# An antibody Fv against a Pseudomonas acyl carrier protein

The target was a putative acyl carrier protein from *Pseudomonas*, or possibly one domain of it.

Target sequence: MNASVAQTCIESKVIALLSGYFPTSQGKIGRCSRLVEDLNVDSVDVVEIIIMLDEAFNVDLPPYQVEAWNSVSDIIHSVAAARGA

Its site comprised a helical stretch from Ser43 to Glu55, a loop containing Asn58, Val59 and Asp60, and a further helical segment from Pro63 to Glu67. Across this surface, hydrophobic side chains lay among acidic ones.

Starting Fv: VH: QVQLQQPGAELVKPGASVKLSCKASGYTFTDHDIHWVKQRPGHGLEWIGEIDPEDGETNYNEKIQKKATLTADKSSSTAFMQLSSLTSEDSAVYYCARLDPSGAMNVWGAGTTVTVSS VL: DILLTQSPAILSVSPGERVSFSCRASQSVFLALHWYQQRTNGSPRLLIKYSILSESGIPSRFSGSGSGTDFTLSINSVESEDIANYYCQQRYENPTTFGSGTKLEIK

In silico complex, binder last:
């Protein structure tokens, strides 16, 4: 499986998990969605997202990367890096 | 239910070695690292290291004198810590622990009290 | 290594009072700080993970707050079973380190 296909699979799974976590009254979650500005993420959400991603991907996300998350793209990148893709 | 079982006490002589066990149950042993923590009166809690039971890979606290060797036996779901060249400074309670998904130590053994007695 | 300073070493309060435990990190640990209770002759018990999230089964009187370098564990109405030592732990970087602890006594 080439790197482009592996990254697309990770992206799709991350977006699916986040879509299930947030109430879907309107709007789609995409890679450019901003965590604070678009999704109203707070510190409790960050911790719950870390837990959800560890359970789904069996990854240990470094706190310094989590600290730097601003968008869904950053989350996808962290998961991909933790899995070695 | 996830549990880590440790023997309660070990009495050993200075200069000897002891091998402490941590038997896991209630989960797939190879899916989670086992961490070891030392507790001595007046020195608080000190992380010793961790082992990945799947491949035996270890990570030790580089800031302390290496006294410990960590191993794991998949067939018995048991992690081990061997302490060597024991002195009175090694008298302590030794815990094994497992992390939850947030990285917190949510499962602890009851601890093994090691007494090094001249 | 990241040093965690807990103060005071001993807290002595009456039942029903609010108590707060302080943990200060020598450098920022983001939210990667956990709180544990250890009763006499017991093993550590996780109370609060990642500074703010209560572990399942922990009484609601326990709460955590803080980020960066200054962290607080609070008990809003102390009960006799809360007599214990309380430790903070950072897992921002290895080696993971613990604070020296604060002992809670009931007068």
């Amino acid at each position: 499986m080439n790197a482009s296909v592996a990254q697309t699979c990770i992206e799709s799974k991350v977006i699916a998990l986040l879509s299930g976590y947030f109430p879907t009254s309107q709007g789609k979650i995409g890679r450019c969605s901003r965590l604070v500005e678009d999704l109203n993420v707070d510190s409790v959400d960050v911790v719950e997202i870390i837990i959800m991603l560890d359970e789904a991907f069996n990854v240990d996300l470094p706190p310094y990367q989590v600290e730097a998350w601003n968008s869904v793209s950053d989350i996808i990148h962290s998961v991909a890096a933790a899995r070695g893709a | 239910q996830v549990q880590l079982q440790q023997p309660g006490a070990e009495l050993v002589k200075p200069g000897a070695s002891v091998k402490l066990s941590c038997k896991a149950s209630g989960y797939t042993f190879t899916d989670h690292d086992i961490h070891w923590v030392k507790q001595r009166p007046g020195h608080g809690l000190e992380w010793i290291g961790e082992i990945d039971p799947e491949d035996g890979e270890t990570n030790y606290n580089e800031k302390i004198q290496k006294k410990a060797t960590l191993t794991a036996d998949k067939s018995s779901s048991t992690a081990f810590m061997q302490l060597s060249s024991l002195t009175s400074e090694d008298s302590a309670v030794y815990y094994c622990a497992r992390l939850d998904p947030s990285g917190a130590m949510n499962v602890w053994g009851a601890g093994t009290t090691v007494t090094v007695s001249s | 290594d990241i040093l965690l300073t807990q103060s005071p070493a001993i807290l002595s309060v009456s039942p029903g009072e609010r108590v707060s435990f302080s943990c200060r990190a020598s450098q920022s640990v983001f939210l990667a700080l956990h709180w544990y209770q250890q009763r006499t002759n017991g093993s550590p018990r996780l109370l609060i993970k990642y500074s703010i999230l209560s572990e399942s089964g922990i009484p609601s009187r326990f709460s955590g707050s803080g980020s960066g370098t200054d962290f607080t564990l609070s008990i809003n109405s102390v009960e006799s079973e809360d007599i214990a030592n309380y430790y903070c732990q950072q897992r921002y970087e290895n080696p993971t380190t613990f604070g020296s602890g604060t002992k809670l006594e009931i007068k």

Residues are numbered sequentially along each chain. All structures and binding outcomes described here were computed rather than measured. Each candidate was made from, and compared with, the best design so far, termed the reference.

## Heavy-chain D31Q/light-chain F30W

Predicted affinity rose with heavy-chain D31Q/light-chain F30W, and this candidate became the reference. In CDR-L1, Phe30 had packed against target Val66 and Glu67; the larger tryptophan also reached Val46 and Pro63, although light-chain Ile52 lost contact with Val47. Heavy-chain residue 31 only grazed target Asn58 in either form. Wider hydrophobic coverage or removal of a negative charge could have helped, but the pairing left their contributions unresolved.

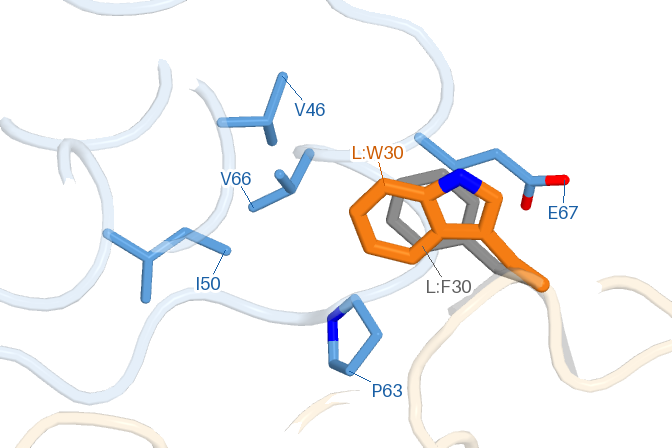
Light-chain F30W is shown with the old side chain in gray, the new one in orange, and target Val46, Ile50, Pro63, Val66 and Glu67 in blue. Throughout, dashed lines are the polar contacts of just the one model drawn; some don't hold up in repeat predictions, and the text doesn't count them.

## Light-chain Y92F

Light-chain Y92F scored far below the reference. In CDR-L3, Tyr92 had packed against target Pro63 and Tyr64 and hydrogen-bonded to Glu67. Phenylalanine touched the same residues but lacked the hydroxyl, suggesting that the hydrogen bond was important.

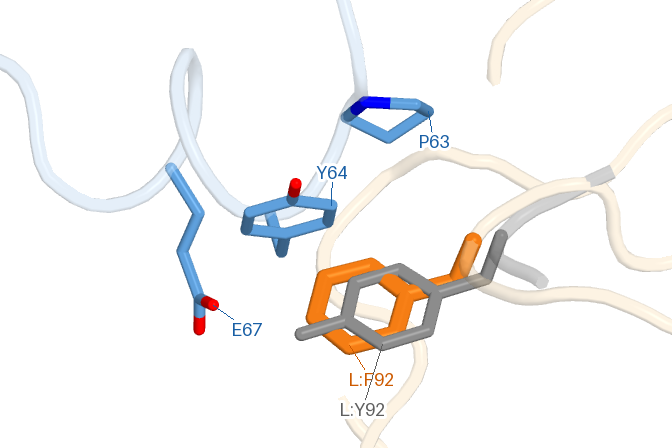
Light-chain Y92F is shown with target Pro63, Tyr64 and Glu67.

## Heavy-chain P101N/light-chain R91Y

Heavy-chain P101N/light-chain R91Y was predicted to be strongly deleterious. Pro101 in CDR-H3 had rested on target Ile51, Asp54 and Glu55, whereas asparagine retained only Asp54. In CDR-L3, the salt bridge from Arg91 to target Asp60 became an uncharged hydrogen bond. Either loss might have outweighed the recovered contact between light-chain Ile52 and target Val47.

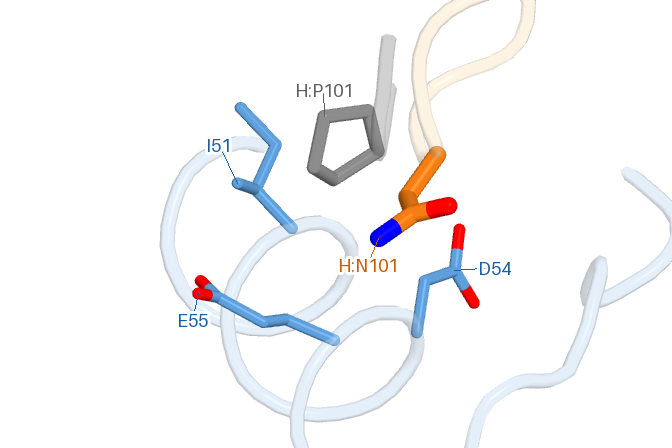
Heavy-chain P101N is shown with target Ile51, Asp54 and Glu55.

## Heavy-chain P101R/light-chain W30F

With heavy-chain P101R/light-chain W30F, predicted affinity fell sharply. Arg101 left target Ile51, stayed against Asp54 and Glu55, and hydrogen-bonded to Asn58. Phe30 gave up Val46 and Pro63, while light-chain Leu31 and Ile52 picked up Val46 and Val47, respectively. These mixed changes did not identify which mutation was responsible.

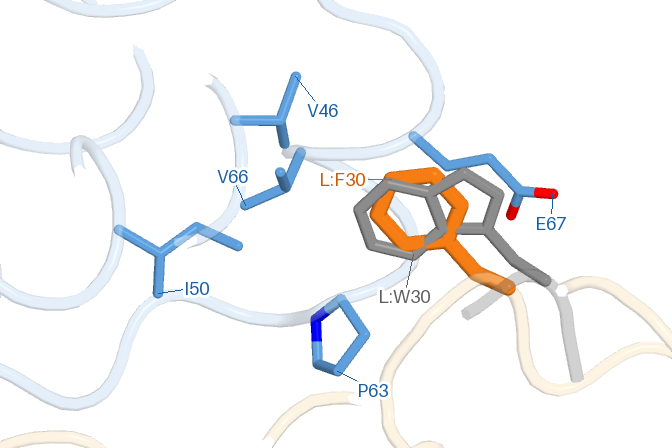
Light-chain W30F is shown with target Val46, Ile50, Pro63, Val66 and Glu67.

## Heavy-chain S102A/light-chain Y92N

The heavy-chain S102A/light-chain Y92N candidate scored well below the reference. No reliable complex was obtained, so its contacts could not be read. Ser102 had lain against target Ile51, and asparagine was probably too short to replace the Tyr92 ring and its bond to Glu67, but neither effect was isolated.

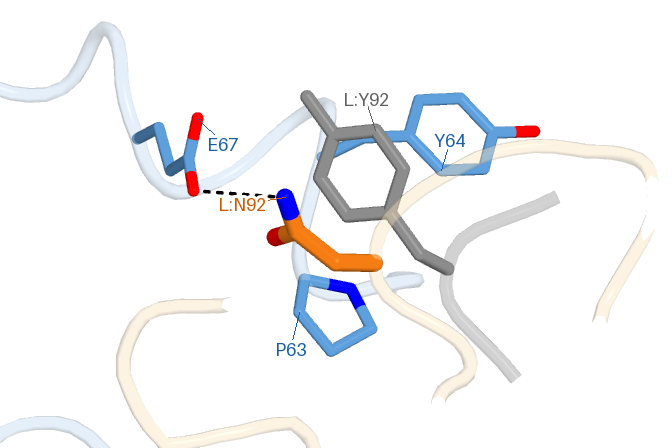
Light-chain Y92N is shown with target Pro63, Tyr64 and Glu67.

## Light-chain Y50M/Y92I

A large drop in predicted affinity followed light-chain Y50M/Y92I, and the binding mode was uncertain. Tyr50 in CDR-L2 had covered target Val47 and Ile50, which flexible methionine might do less well. Isoleucine at 92 could not hydrogen-bond to Glu67, a deficit that may have sufficed by itself.

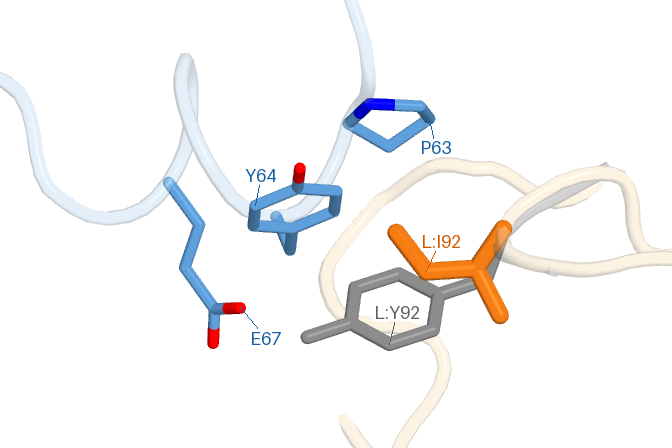
Light-chain Y92I is superimposed on the reference pose beside target Pro63, Tyr64 and Glu67.

## Heavy-chain D100S

Heavy-chain D100S was predicted to be beneficial and was carried forward. Neither side chain at this CDR-H3 position made persistent contact with the target. Elsewhere, light-chain Lys49, a framework residue, gained packing on target Ile51, and light-chain Ile52 regained Val47. The effect therefore seemed indirect, perhaps through loop rearrangement or reduced repulsion from the acidic site.

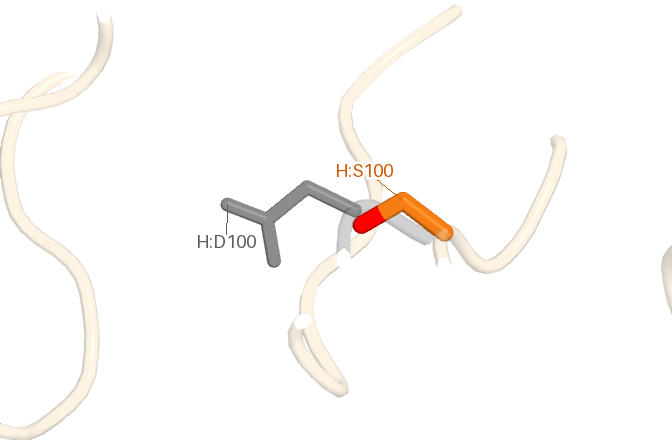
Heavy-chain D100S is shown, with no target residue near enough to be drawn.

## Heavy-chain A104L

Heavy-chain A104L raised predicted affinity and gave the next reference. Like alanine, leucine had no lasting target contact, but nearby heavy-chain Ser102 now hydrogen-bonded to target Asp54. The bulkier side chain may have supported a more favorable CDR-H3 conformation.

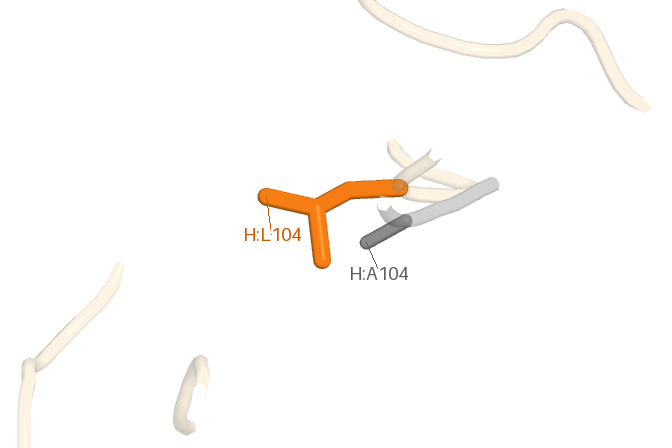
Heavy-chain A104L is shown, with no target residue within drawing range.

## Heavy-chain S102R/light-chain R91N

Predicted affinity fell steeply for heavy-chain S102R/light-chain R91N. Arg102 lay against target Ile51 instead of bonding to Asp54, and heavy-chain Pro101 lost Glu55. Asn91 merely brushed Pro63, abandoning the salt bridge to Asp60. New packing of light-chain Leu31 on Ser43 and Tyr92 on Glu67 did not compensate. Moving an arginine elsewhere on the binder had thus not replaced the lost charge pair.

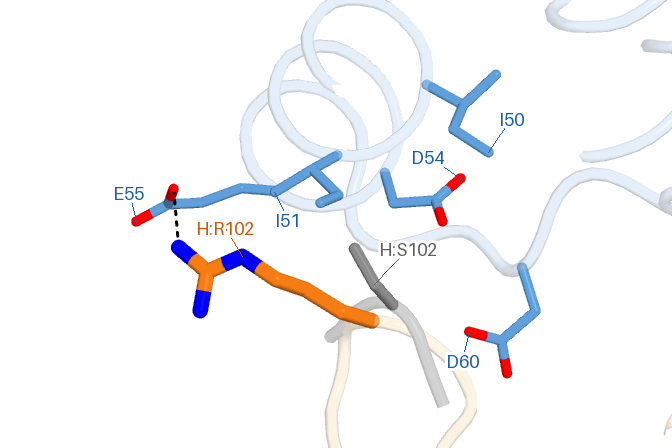
Heavy-chain S102R is shown with target Ile50, Ile51, Asp54, Glu55 and Asp60.

## Light-chain R91Y/Y92R

Light-chain R91Y/Y92R was predicted to be highly deleterious and could not be placed on the target with confidence. The swap preserved the composition of CDR-L3 but displaced the partners of target Asp60 and Glu67. The exact positions of the charge and the ring evidently mattered.

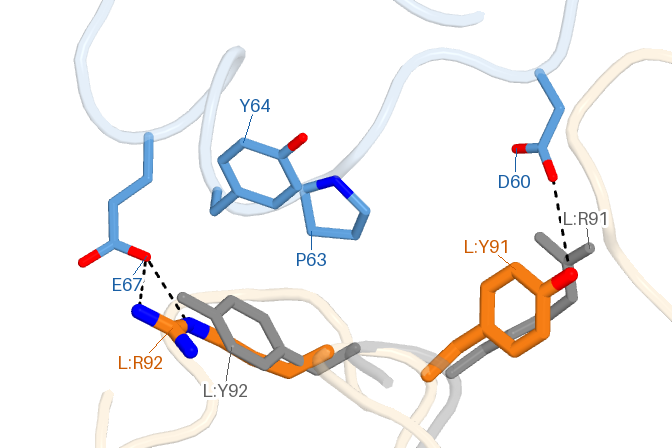
Light-chain R91Y/Y92R is shown with target Asp60, Pro63, Tyr64 and Glu67.

## Light-chain W30Y

Light-chain W30Y scored far below the reference and yielded no dependable pose. In the reference, Trp30 covered target Val46, Ile50, Pro63, Val66 and Glu67. Because phenylalanine had supported a complex in the starting design, smaller size alone was an unlikely explanation. The tyrosine hydroxyl may have been poorly accommodated on this largely nonpolar patch.

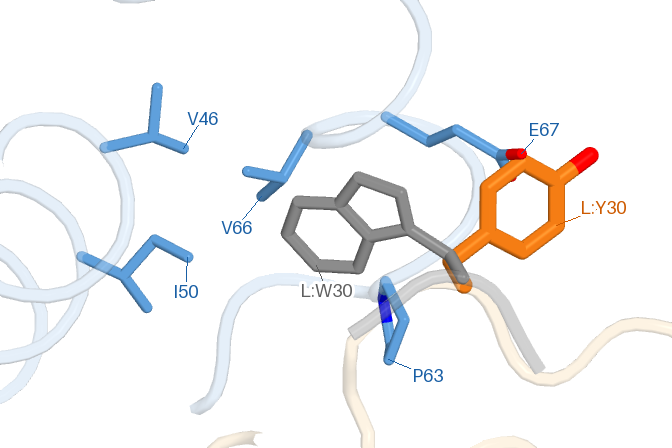
Light-chain W30Y is superimposed on the reference pose beside target Val46, Ile50, Pro63, Val66 and Glu67.

## Light-chain L53F/R91T

Light-chain L53F/R91T lowered predicted affinity greatly, leaving the complex poorly defined. Leu53 in CDR-L2 had sat against target Val47 and Glu48, where phenylalanine may have been too bulky. Threonine at 91 could not form the salt bridge to Asp60, so either mutation could have been at fault.

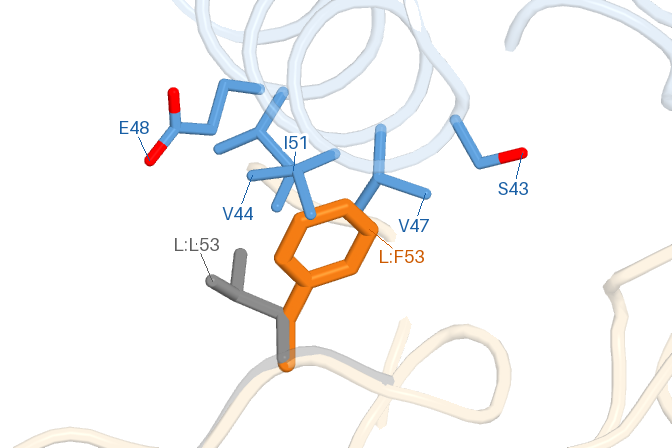
Light-chain L53F is superimposed on the reference pose beside target Ser43, Val44, Val47, Glu48 and Ile51.

## Heavy-chain P101R/G103N

Heavy-chain P101R/G103N scored above the reference and replaced it. Gly103 had scarcely reached target Asp60, whereas asparagine packed against it and hydrogen-bonded to Asp54 and the Val59 backbone. Heavy-chain Ser102 switched its hydrogen bond from Asp54 to the Ile51 backbone. Arg101 kept proline's contact with Glu55 but not with Asp54.

The amide of Asn103 plausibly helped by bridging the target's helix and loop, although it was never tested alone. P101R had also appeared in a much poorer candidate, so its effect may have depended on its neighbors.

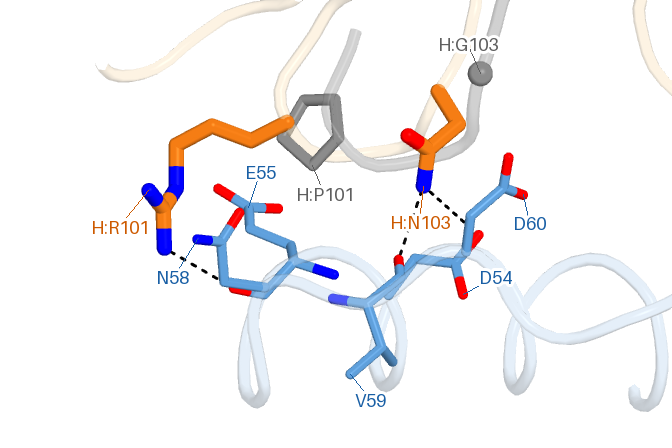
Heavy-chain P101R/G103N is shown with target Asp54, Glu55, Asn58, Val59 and Asp60.

## Light-chain L53D

Predicted affinity dropped markedly with light-chain L53D. Aspartate still touched target Val47, as leucine had, but brought a negative charge close to Glu48. Repulsion and a poorer hydrophobic match were the likely causes.

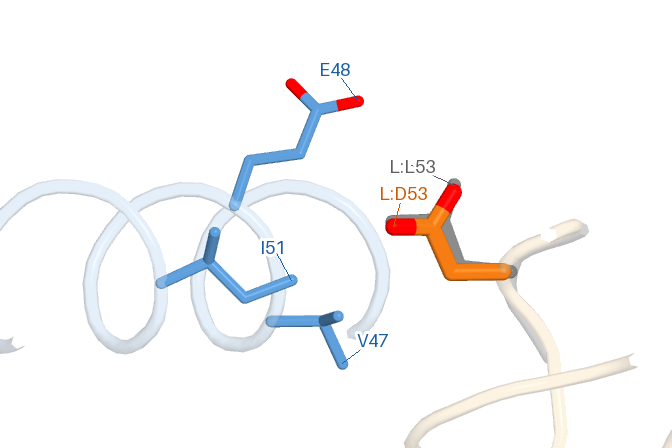
Light-chain L53D is shown with target Val47, Glu48 and Ile51.

## Light-chain W30F

On its own, light-chain W30F was predicted to be roughly neutral, and the reference was retained. Phenylalanine kept target Val66 and Glu67 while losing Val46 and Pro63. The extra reach of tryptophan therefore counted for little in this background, which cautioned against attributing the earlier paired outcomes to position 30 alone.

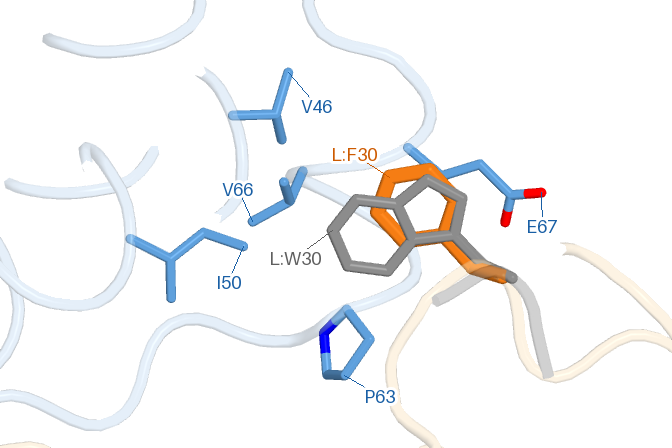
Light-chain W30F is shown with target Val46, Ile50, Pro63, Val66 and Glu67.

## Heavy-chain S102E/light-chain L53R

Heavy-chain S102E/light-chain L53R was predicted to be severely deleterious, and no trustworthy pose emerged. Glutamate replaced the serine bonded to the target Ile51 backbone, introducing an acid near Asp54 and Glu55. Arginine replaced the nonpolar leucine against Val47. Both were plausible liabilities, but they were not separated.

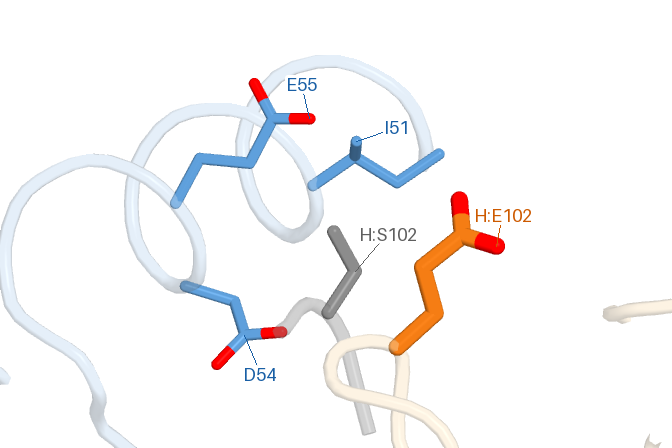
Heavy-chain S102E is shown with target Ile51, Asp54 and Glu55.

## The final design and the preferences of the site

The best design carried heavy-chain D31Q/D100S/P101R/G103N/A104L and light-chain F30W. Its predicted affinity was far above that of the starting Fv, and its interface was modelled with confidence.

Final Fv: VH: QVQLQQPGAELVKPGASVKLSCKASGYTFTQHDIHWVKQRPGHGLEWIGEIDPEDGETNYNEKIQKKATLTADKSSSTAFMQLSSLTSEDSAVYYCARLSRSNLMNVWGAGTTVTVSS VL: DILLTQSPAILSVSPGERVSFSCRASQSVWLALHWYQQRTNGSPRLLIKYSILSESGIPSRFSGSGSGTDFTLSINSVESEDIANYYCQQRYENPTTFGSGTKLEIK

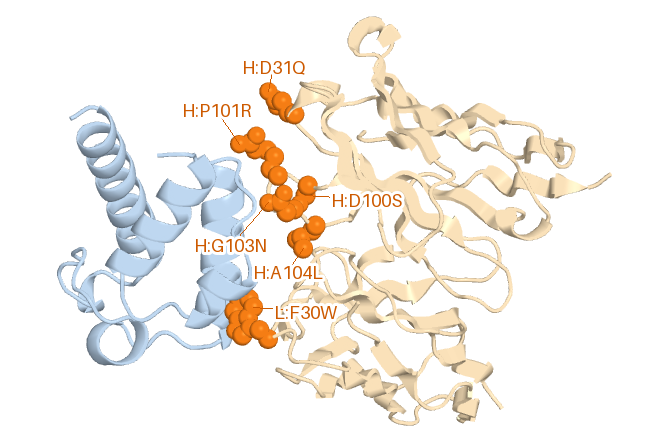
The final complex is shown with the target in pale blue, the binder in pale orange, and side chains that differ from the start as orange spheres.

On the light chain, the predictions favored Tyr92, with its ring on target Pro63 and Tyr64 and its hydroxyl available to Glu67. They also favored Arg91 opposite Asp60, although this residue was only ever replaced alongside another mutation. Position 30 accepted tryptophan or phenylalanine against Val66 and Glu67. Tyr50, Ile52 and Leu53 supplied hydrophobic packing around target Val47, with Tyr50 extending to Ile50 and Ile51.

On the heavy chain, the favored arrangement had small polar residues at 102 and 103, serine and asparagine, bonding to the target backbone and Asp54, with Arg101 beside Glu55. Just outside the contact surface, serine was preferred to aspartate at 100 and leucine to alanine at 104.

The predictions argued most clearly against removing the light-chain Tyr92 hydroxyl, placing tyrosine at light-chain 30, or putting an acid at light-chain 53 near target Glu48. Paired mutations also cautioned against losing light-chain Arg91 or placing long, charged side chains at heavy-chain 102.